The target is a toll/interleukin-1 receptor domain-containing protein from Microthrix, possibly just one domain of it: MIEPDPTPEEPHSPLLKGFVSYAEFDIALVDRFLDLLRPRLDSAAGFRVDAWFARRHLATGHRWQEEIDRAMVESDFGLFLVSPAFLVSDYIGTEELPHFLNRDDAIILPVGLETVNLQTANLKGLEQHQIHRLRQKGKPQRQWFSECGGMNLKRFCDQLVQDMTTRFDENGLLG

The starting design is a 63-residue minibinder: NHFLNDLRRYLKVVEDGAVKSERTKDGVVSFLENGIERGDLSPEEEAIARKIIALLIEQFAQQ

In silico complex, binder last:
Amino acid sequence: MIEPDPTPEEPHSPLLKGFVSYAEFDIALVDRFLDLLRPRLDSAAGFRVDAWFARRHLATGHRWQEEIDRAMVESDFGLFLVSPAFLVSDYIGTEELPHFLNRDDAIILPVGLETVNLQTANLKGLEQHQIHRLRQKGKPQRQWFSECGGMNLKRFCDQLVQDMTTRFDENGLLG
Amino acid sequence: NHFLNDLRRYLKVVEDGAVKSERTKDGVVSFLENGIERGDLSPEEEAIARKIIALLIEQFAQQ
């Protein structure tokens, strides 16, 4: 009697490691954004995300620098929550952005959290990256997260996950 | 060290009127007040934080 071969296990969805960068001064908007984004990432088809969020830092609060450095090196993508506070941050500008911008193996995903004048602002090396903002039918202007209300907050995050999926697929991360 | 520099630079952002969202103002004020209350800030950091708080409250009260 020949026993049937076991059914091959289905491939697991790829696990992508994300680094999430934001200015501490934006924490209220960041918390709201992440509360909306996380369920949408958790239900995304085709991949799973293990995201490392930079911990909030007060001046005398401690930060696990070694863990932050490891998270940056191990990440497949960086999610950068752009705002006036983000763009002036000494820590982000010296310790986070250069490590990602100089990598050719990491995906850079800037997100428009709080309004910035893109015509005049120093974007700290993000100038050639599209900053995610909400697209609406029939409207040429895109909305920053801080400009969204009601259902547009959810649509902002829905479109971001769609764009992330496209970027990951284009870079061969979805298999 | 980085945090003191971030406070100095953010004070400039606030002075220039770049904080447009009341949600952002409320979040910043709460964040800085919590840091002051916990005693987590150096004297210079606290002085800058109090300036930021006062400017934001004044700016949004004039609307």
């Amino acid at each position: 009697m020949i026993e049937p071969d076991p059914t091959p296990e289905e491939p697991h969805s790829p696990l992508l490691k994300g680094f999430v960068s934001y200015a501490e001064f934006d924490i209220a908007l960041v918390d709201r954004f992440l509360d909306l984004l996380r369920p949408r990432l958790d239900s995304a088809a085709g991949f799973r995300v293990d995201a490392w969020f930079a911990r909030r830092h007060l001046a005398t609060g401690h930060r696990w620098q070694e863990e932050i450095d490891r998270a940056m090196v191990e990440s497949d993508f960086g999610l950068f929550l752009v705002s006036p506070a983000f763009l002036v941050s000494d820590y982000i500008g010296t310790e986070e952005l250069p490590h990602f911008l100089n990598r050719d193996d990491a995906i850079i995903l800037p997100v428009g959290l709080e309004t910035v004048n893109l015509q005049t602002a120093n974007l700290k090396g993000l100038e050639q990256h599209q900053i995610h903002r909400l697209r609406q039918k029939g409207k040429p202007q895109r909305q920053w997260f801080s400009e969204c209300g009601g259902m547009n907050l959810k649509r902002f995050c829905d479109q971001l996950v769609q764009d992330m999926t496209t970027r990951f697929d284009e870079n061969g991360l979805l298999g | 060290n980085h945090f003191l520099n971030d406070l100095r630079r953010y004070l400039k952002v606030v002075e220039d009127g770049a904080v447009k969202s009341e949600r952002t103002k409320d979040g910043v004020v709460s964040f800085l007040e919590n840091g002051i209350e916990r005693g987590d800030l150096s004297p210079e950091e606290e002085a800058i934080a109090r300036k930021i708080i006062a400017l934001l409250i004044e700016q949004f009260a004039q609307q």

The site includes the target's loop around Phe25, a stretch from Pro84 to Glu95, and the loop residues Leu58 and Glu114. The binder's first helix lies along target Val88, Ser89 and Asp90, and both its first and second helices touch target Phe25. Every structure and binding effect here is a model's prediction, presumably a sensible guess, but never a measurement. All mutations are in the binder.

## Trial 1: Positions 6, 9 and 24

What does Asp6Met + Arg9Tyr + Thr24His do? It ranks far worse, and the model cannot place the binder reliably. Originally, binder Asp6 hydrogen-bonds to target Ser89 and the Asp90 backbone, Arg9 forms a salt bridge with target Asp90, and Thr24 hydrogen-bonds to target Glu114. Disturbing this polar network is a plausible cause, but no single mutation can be blamed.

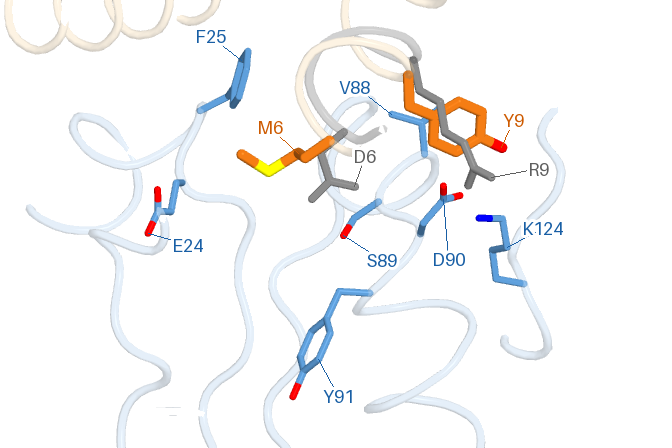
Asp6Met and Arg9Tyr near target Phe25, Ser89 and Asp90, with old side chains gray, new ones orange and target residues blue. The close-ups each come from a single predicted structure, whose polar contacts are dashed; a bond that most other predictions lack is treated as absent in the text.

## Trial 2: Positions 9, 18 and 45

How about Arg9Ile + Ala18Phe + Glu45Gln? The predicted effect is strongly negative, with no dependable pose. Binder Ala18 and Glu45 only graze the target, whereas Arg9 hydrogen-bonds to the backbone of target Val88. Isoleucine's side chain cannot do that, which makes it a suspect, though an unproven one.

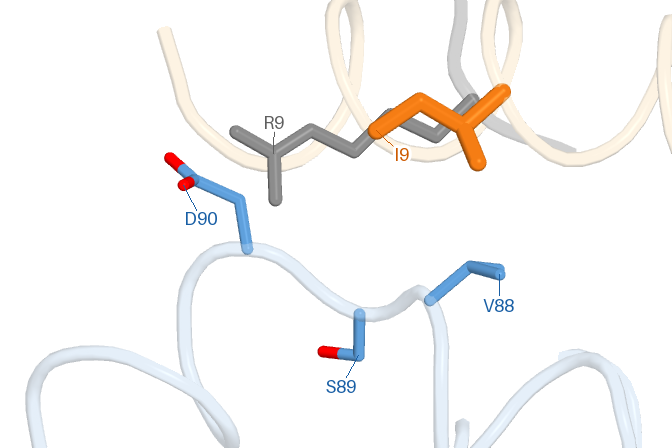
Arg9Ile beside target Val88, Ser89 and Asp90.

## Trial 3: Position 24

What happens with Thr24Ala? Predicted affinity rises, and this becomes the current lead. The second-helix threonine's hydrogen bond to target Glu114 gives way to simple packing against the same residue. Alanine favors helices more than threonine does, and an exposed hydrogen bond may be worth little when water competes for it.

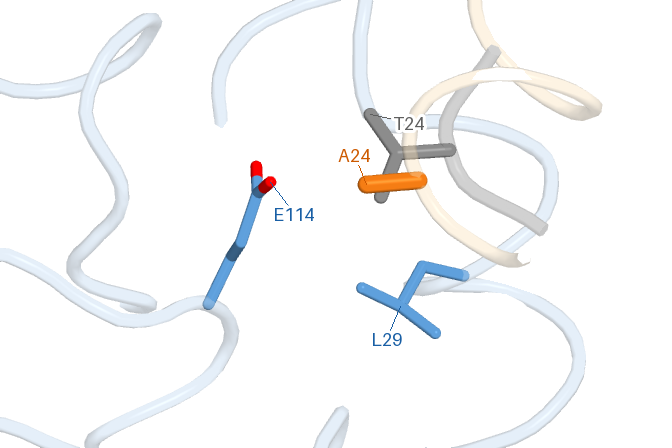
Thr24Ala with target Leu29 and Glu114.

## Trial 4: Position 27

Does Gly27Ser change anything? It ranks about the same and is not kept. Glycine hardly meets the target, while serine hydrogen-bonds to the target backbone from Phe25 through Ala28. Meanwhile, binder Asp6 loses its contact with target Phe25 and its hydrogen bond to target Ser89, so gains and losses may cancel.

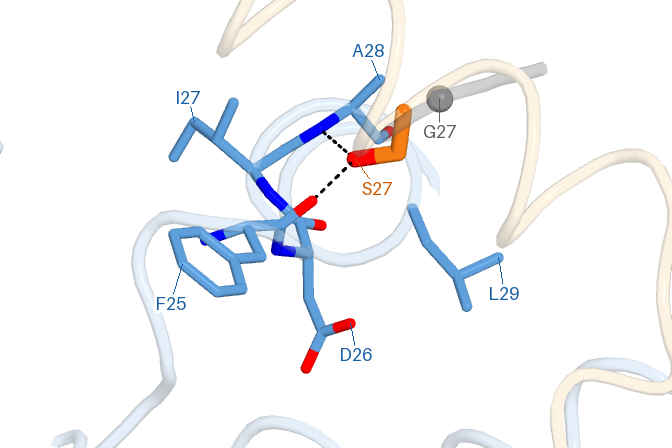
Gly27Ser beside the target stretch from Phe25 to Leu29.

## Trial 5: Positions 23 and 27

And Arg23Ala + Gly27Ser? The pair is more likely to bind, by the model, and becomes the current lead. Binder Ser27 again engages the target backbone. Binder Arg23 hydrogen-bonded to the backbone of target Cys148 but sat near the like charge of target Arg32; alanine merely brushes target Leu29. Since Ser27 alone was neutral, relief of that repulsion probably explains the gain, although Arg23Ala is never tested without the serine.

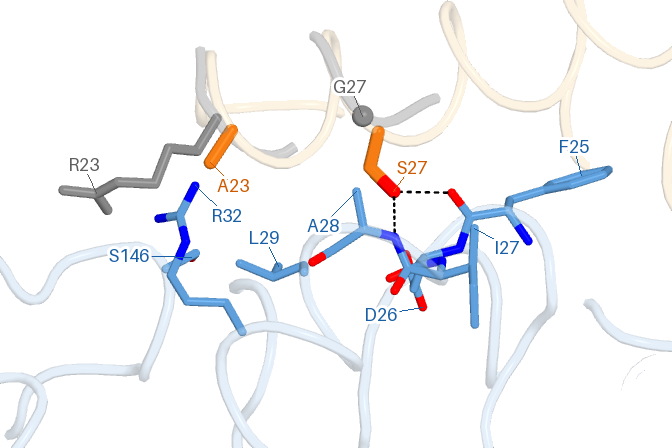
Gly27Ser and Arg23Ala with target Phe25 through Leu29, Arg32 and Ser146.

## Trial 6: Position 9

How does Arg9Asn fare? It is predicted to be tolerated, without displacing the current lead. The salt bridge to target Asp90 disappears, but asparagine still touches target Val88 and hydrogen-bonds to its backbone. Binder His2 also picks up a hydrogen bond to target Glu95. The positive charge at position 9 appears dispensable.

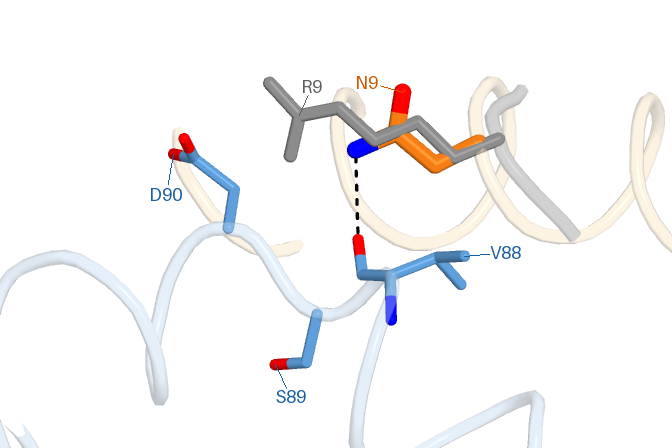
Arg9Asn next to target Val88, Ser89 and Asp90.

## Trial 7: Position 18

What does Ala18Glu bring? Predicted affinity holds steady, so the current lead stays. In this binder loop, alanine skims target Pro84, and glutamate skims both Pro84 and Thr115. The position seems too peripheral for a new charge to matter.

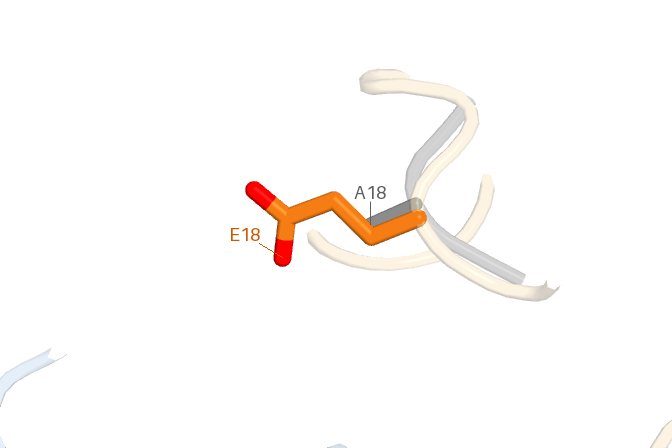
Ala18Glu, with no target residue near enough to draw.

## Trial 8: Positions 9, 10 and 28

What comes of Arg9Tyr + Tyr10Val + Val28Ile? The model finds it much less likely to bind and settles on no trustworthy arrangement. In the current lead, binder Tyr10 spans target Phe25, Ala85 and Val88, a nonpolar patch that valine is probably too short to cover. Binder Val28 also touches target Phe25, and Arg9 bonds to the target's Val88 backbone, so any of the mutations could contribute.

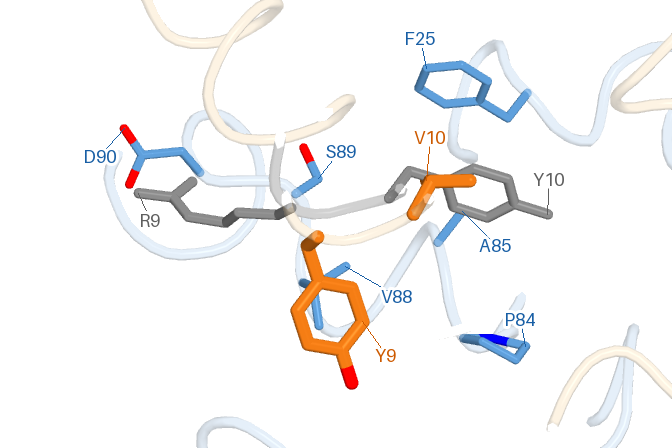
Arg9Tyr and Tyr10Val near target Phe25, Ala85, Val88 and Asp90.

## Trial 9: Position 35

Does Gly35Glu make a difference? The ranking is essentially unchanged, and it is not adopted. This second-helix glycine has no lasting contact with the target, while glutamate rests against target Ala59. Touching a small side chain at the edge of the site apparently adds little.

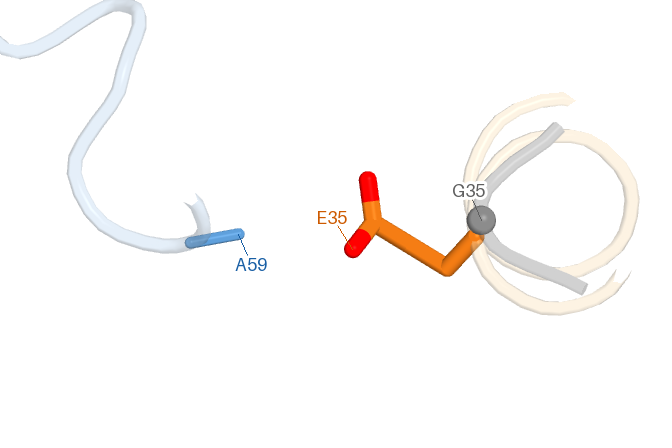
Gly35Glu beside target Ala59.

## Trial 10: Positions 6 and 9

What about Asp6Gln + Arg9Asn? Predicted affinity falls. Binder Gln6 reaches target Phe25 and Val88 and hydrogen-bonds to the target backbone at Ala85 and Ser89, giving up aspartate's bond to the Asp90 backbone. Asn9 behaves as it did alone, when it was neutral, which points to glutamine. The shorter, charged aspartate may better suit the backbone around target Asp90.

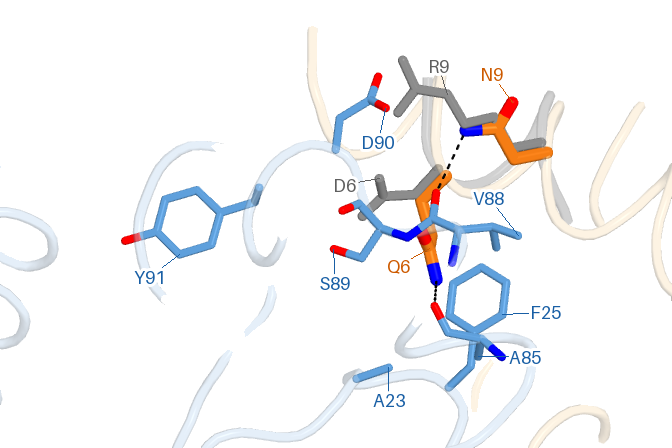
Asp6Gln and Arg9Asn with target Phe25, Ala85, Val88, Ser89 and Asp90.

## Trial 11: Positions 10, 13 and 31

How does the model judge Tyr10Asn + Val13Thr + Phe31Leu? The set is predicted to be severely damaging, and its placement is uncertain. Binder Tyr10 and Phe31 both lie against target Phe25, while Val13 lightly touches target Pro84 and Val88. Losing both rings and adding polar groups probably spoils the nonpolar center of the interface, though the individual effects cannot be separated.

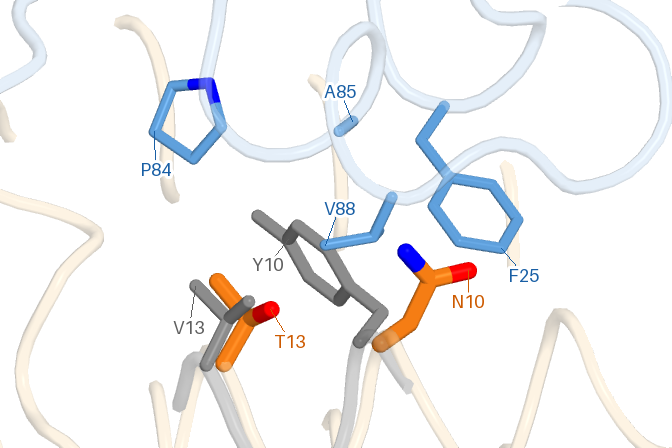
Tyr10Asn and Val13Thr, overlaid on the earlier design's pose, with target Phe25, Pro84, Ala85 and Val88.

## Trial 12: Position 3

What follows from Phe3Leu? The predicted effect is neutral, and the current lead stands. Leucine keeps the contact with target Phe25 and also reaches target Leu58. A nonpolar side chain seems sufficient at this end of the first helix, with or without a ring.

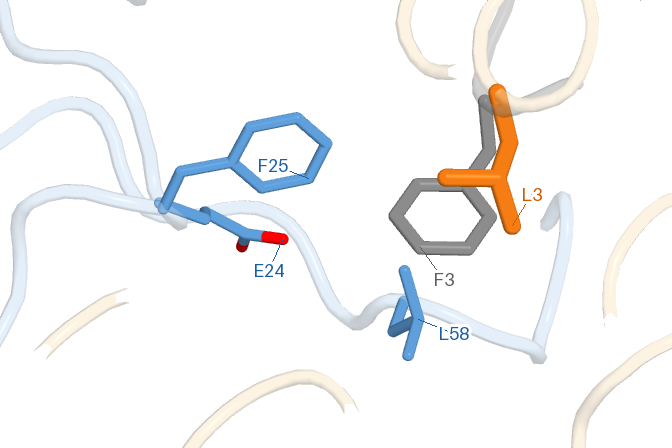
Phe3Leu near target Glu24, Phe25 and Leu58.

## Trial 13: Position 31

And Phe31Met? It ranks far worse. Methionine touches target Glu24 and Phe25 just as phenylalanine does, but binder Ser27 loses its hydrogen bond to the target's Asp26 backbone, and binder Val28 its backbone bond to target Phe25. The rigid ring may seat the second helix against this loop in a way flexible methionine cannot.

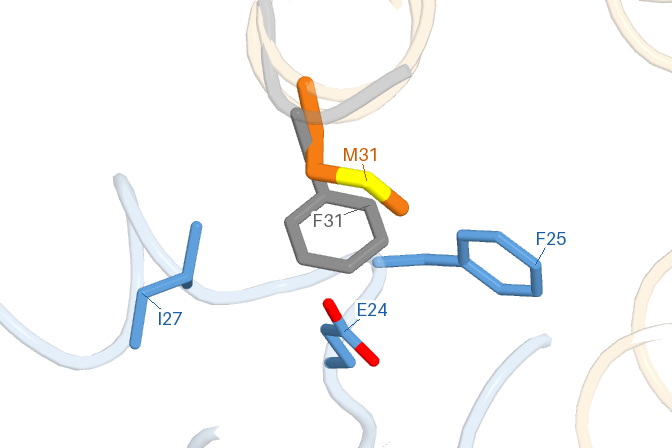
Phe31Met with target Glu24, Phe25 and Ile27.

## Trial 14: Positions 3, 7 and 21

Where does Phe3Gly + Leu7Lys + Ser21Ala land? Predicted affinity drops sharply, and no convincing complex emerges. Binder Phe3 and Leu7 both cover target Phe25, while Ser21, in a loop, hydrogen-bonds to target Glu114. The mutations strip away one nonpolar side chain, put a charge in place of another and remove a hydroxyl; each could play a part.

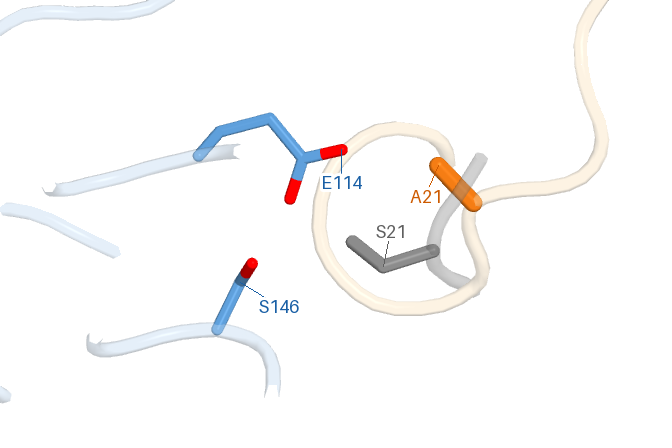
Ser21Ala, superposed on the earlier design's pose, with target Glu114 and Ser146.

## Trial 15: Positions 6, 24 and 27

What is the effect of Asp6Gln + Ala24Gly + Ser27Thr? The variant is less likely to bind, by the model. Binder Gln6 again gives up the bond to the target's Asp90 backbone, and Gly24 scarcely reaches target Glu114. Thr27 lies against target Asp26, Ala28 and Leu29 but makes none of serine's hydrogen bonds, perhaps because its methyl group gets in the way. The blame cannot be apportioned.

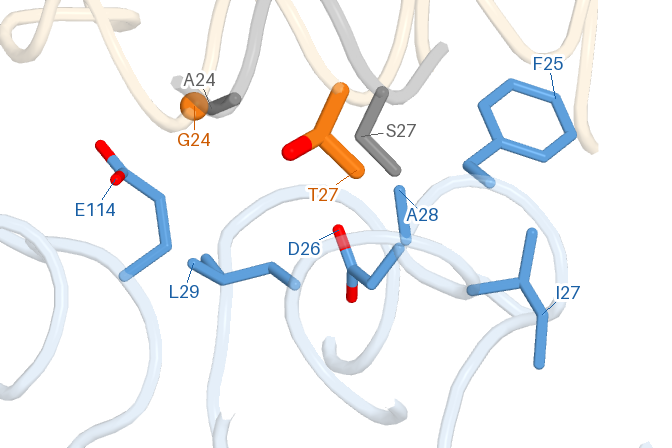
Ser27Thr and Ala24Gly with target Phe25 through Leu29 and Glu114.

## Trial 16: Position 28

What does Val28Trp do? Its predicted effect is strongly negative. Tryptophan keeps valine's packing and backbone hydrogen bond with target Phe25, adding contact with target Ala85 and a hydrogen bond to target Asp26. These contacts do not explain the drop, though such a bulky ring may strain the fit.

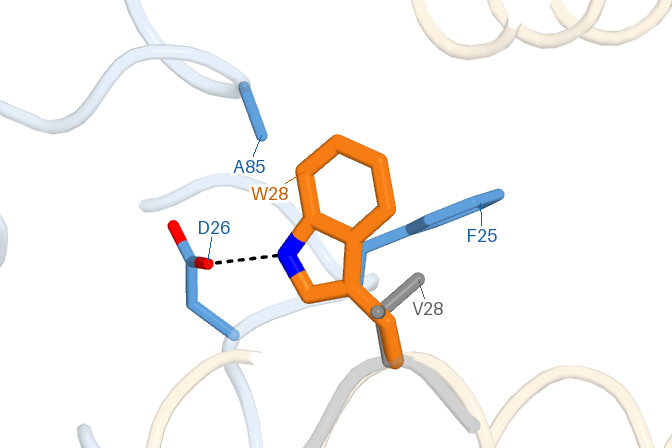
Val28Trp among target Phe25, Asp26 and Ala85.

## Trial 17: Positions 9, 18 and 28

How does Arg9Asn + Ala18Glu + Val28Ala turn out? It is predicted to be advantageous and becomes the current lead. Binder Ala28 gives up side-chain packing with target Phe25 but keeps the backbone bond. Asn9 retains its hold on target Val88, and Glu18 stays peripheral. Elsewhere, binder His2 gains a hydrogen bond to target Glu95 and Asp6 one to target Ser89, while Phe3 leaves target Phe25.

Arg9Asn and Ala18Glu were each neutral alone, so a smaller residue 28 may let the helices settle better. Val28Ala is never tested alone, however, and the gain may need the combination.

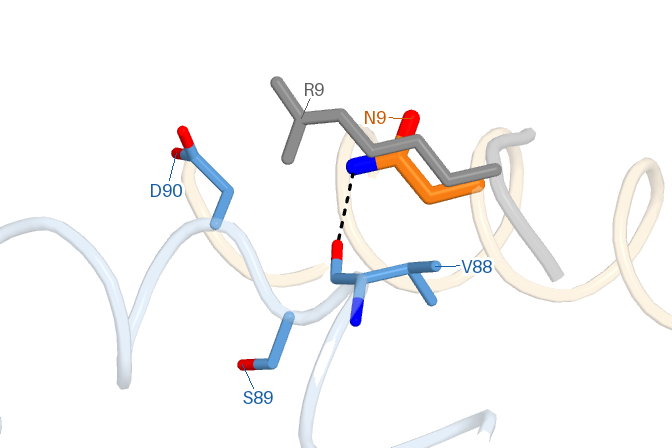
Arg9Asn alongside target Val88, Ser89 and Asp90.

## What this target wants

The best design comes from trial 17 and carries Arg9Asn + Ala18Glu + Arg23Ala + Thr24Ala + Gly27Ser + Val28Ala. It ranks far better than the start, and its predicted interface is confident.

Its sequence is: NHFLNDLRNYLKVVEDGEVKSEAAKDSAVSFLENGIERGDLSPEEEAIARKIIALLIEQFAQQ

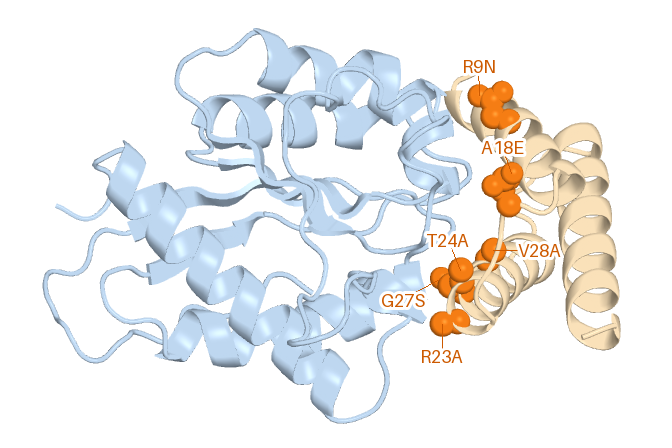
The final complex, with the target pale blue, the binder pale orange and side chains that differ from the start as orange spheres.

The predictions favor a nonpolar cradle for target Phe25, built from binder Leu7, Tyr10, Phe31 and Leu32. The case for an aromatic ring is clearest at position 31; Leu7 and Tyr10 were only changed alongside other residues. Binder position 3, near target Leu58, accepts phenylalanine or leucine.

Around that center, they favor polar groups that meet the target's backbone: binder Asp6 at target Asp90, Asn9 or Arg9 at target Val88, and Ser27 at target Phe25 through Ala28. Binder His2 and Asn5 add hydrogen bonds to target Asp90, with His2 also reaching Glu95. Alanine suits binder positions 23, 24 and 28 in the best design, while positions 18 and 35 tolerate glutamate.

The predictions argue against a positive charge near target Arg32, and against glutamine at binder position 6, tryptophan at 28 and methionine at 31. On this surface, they favor compact side chains around a preserved aromatic center over larger ones that simply touch more of the target.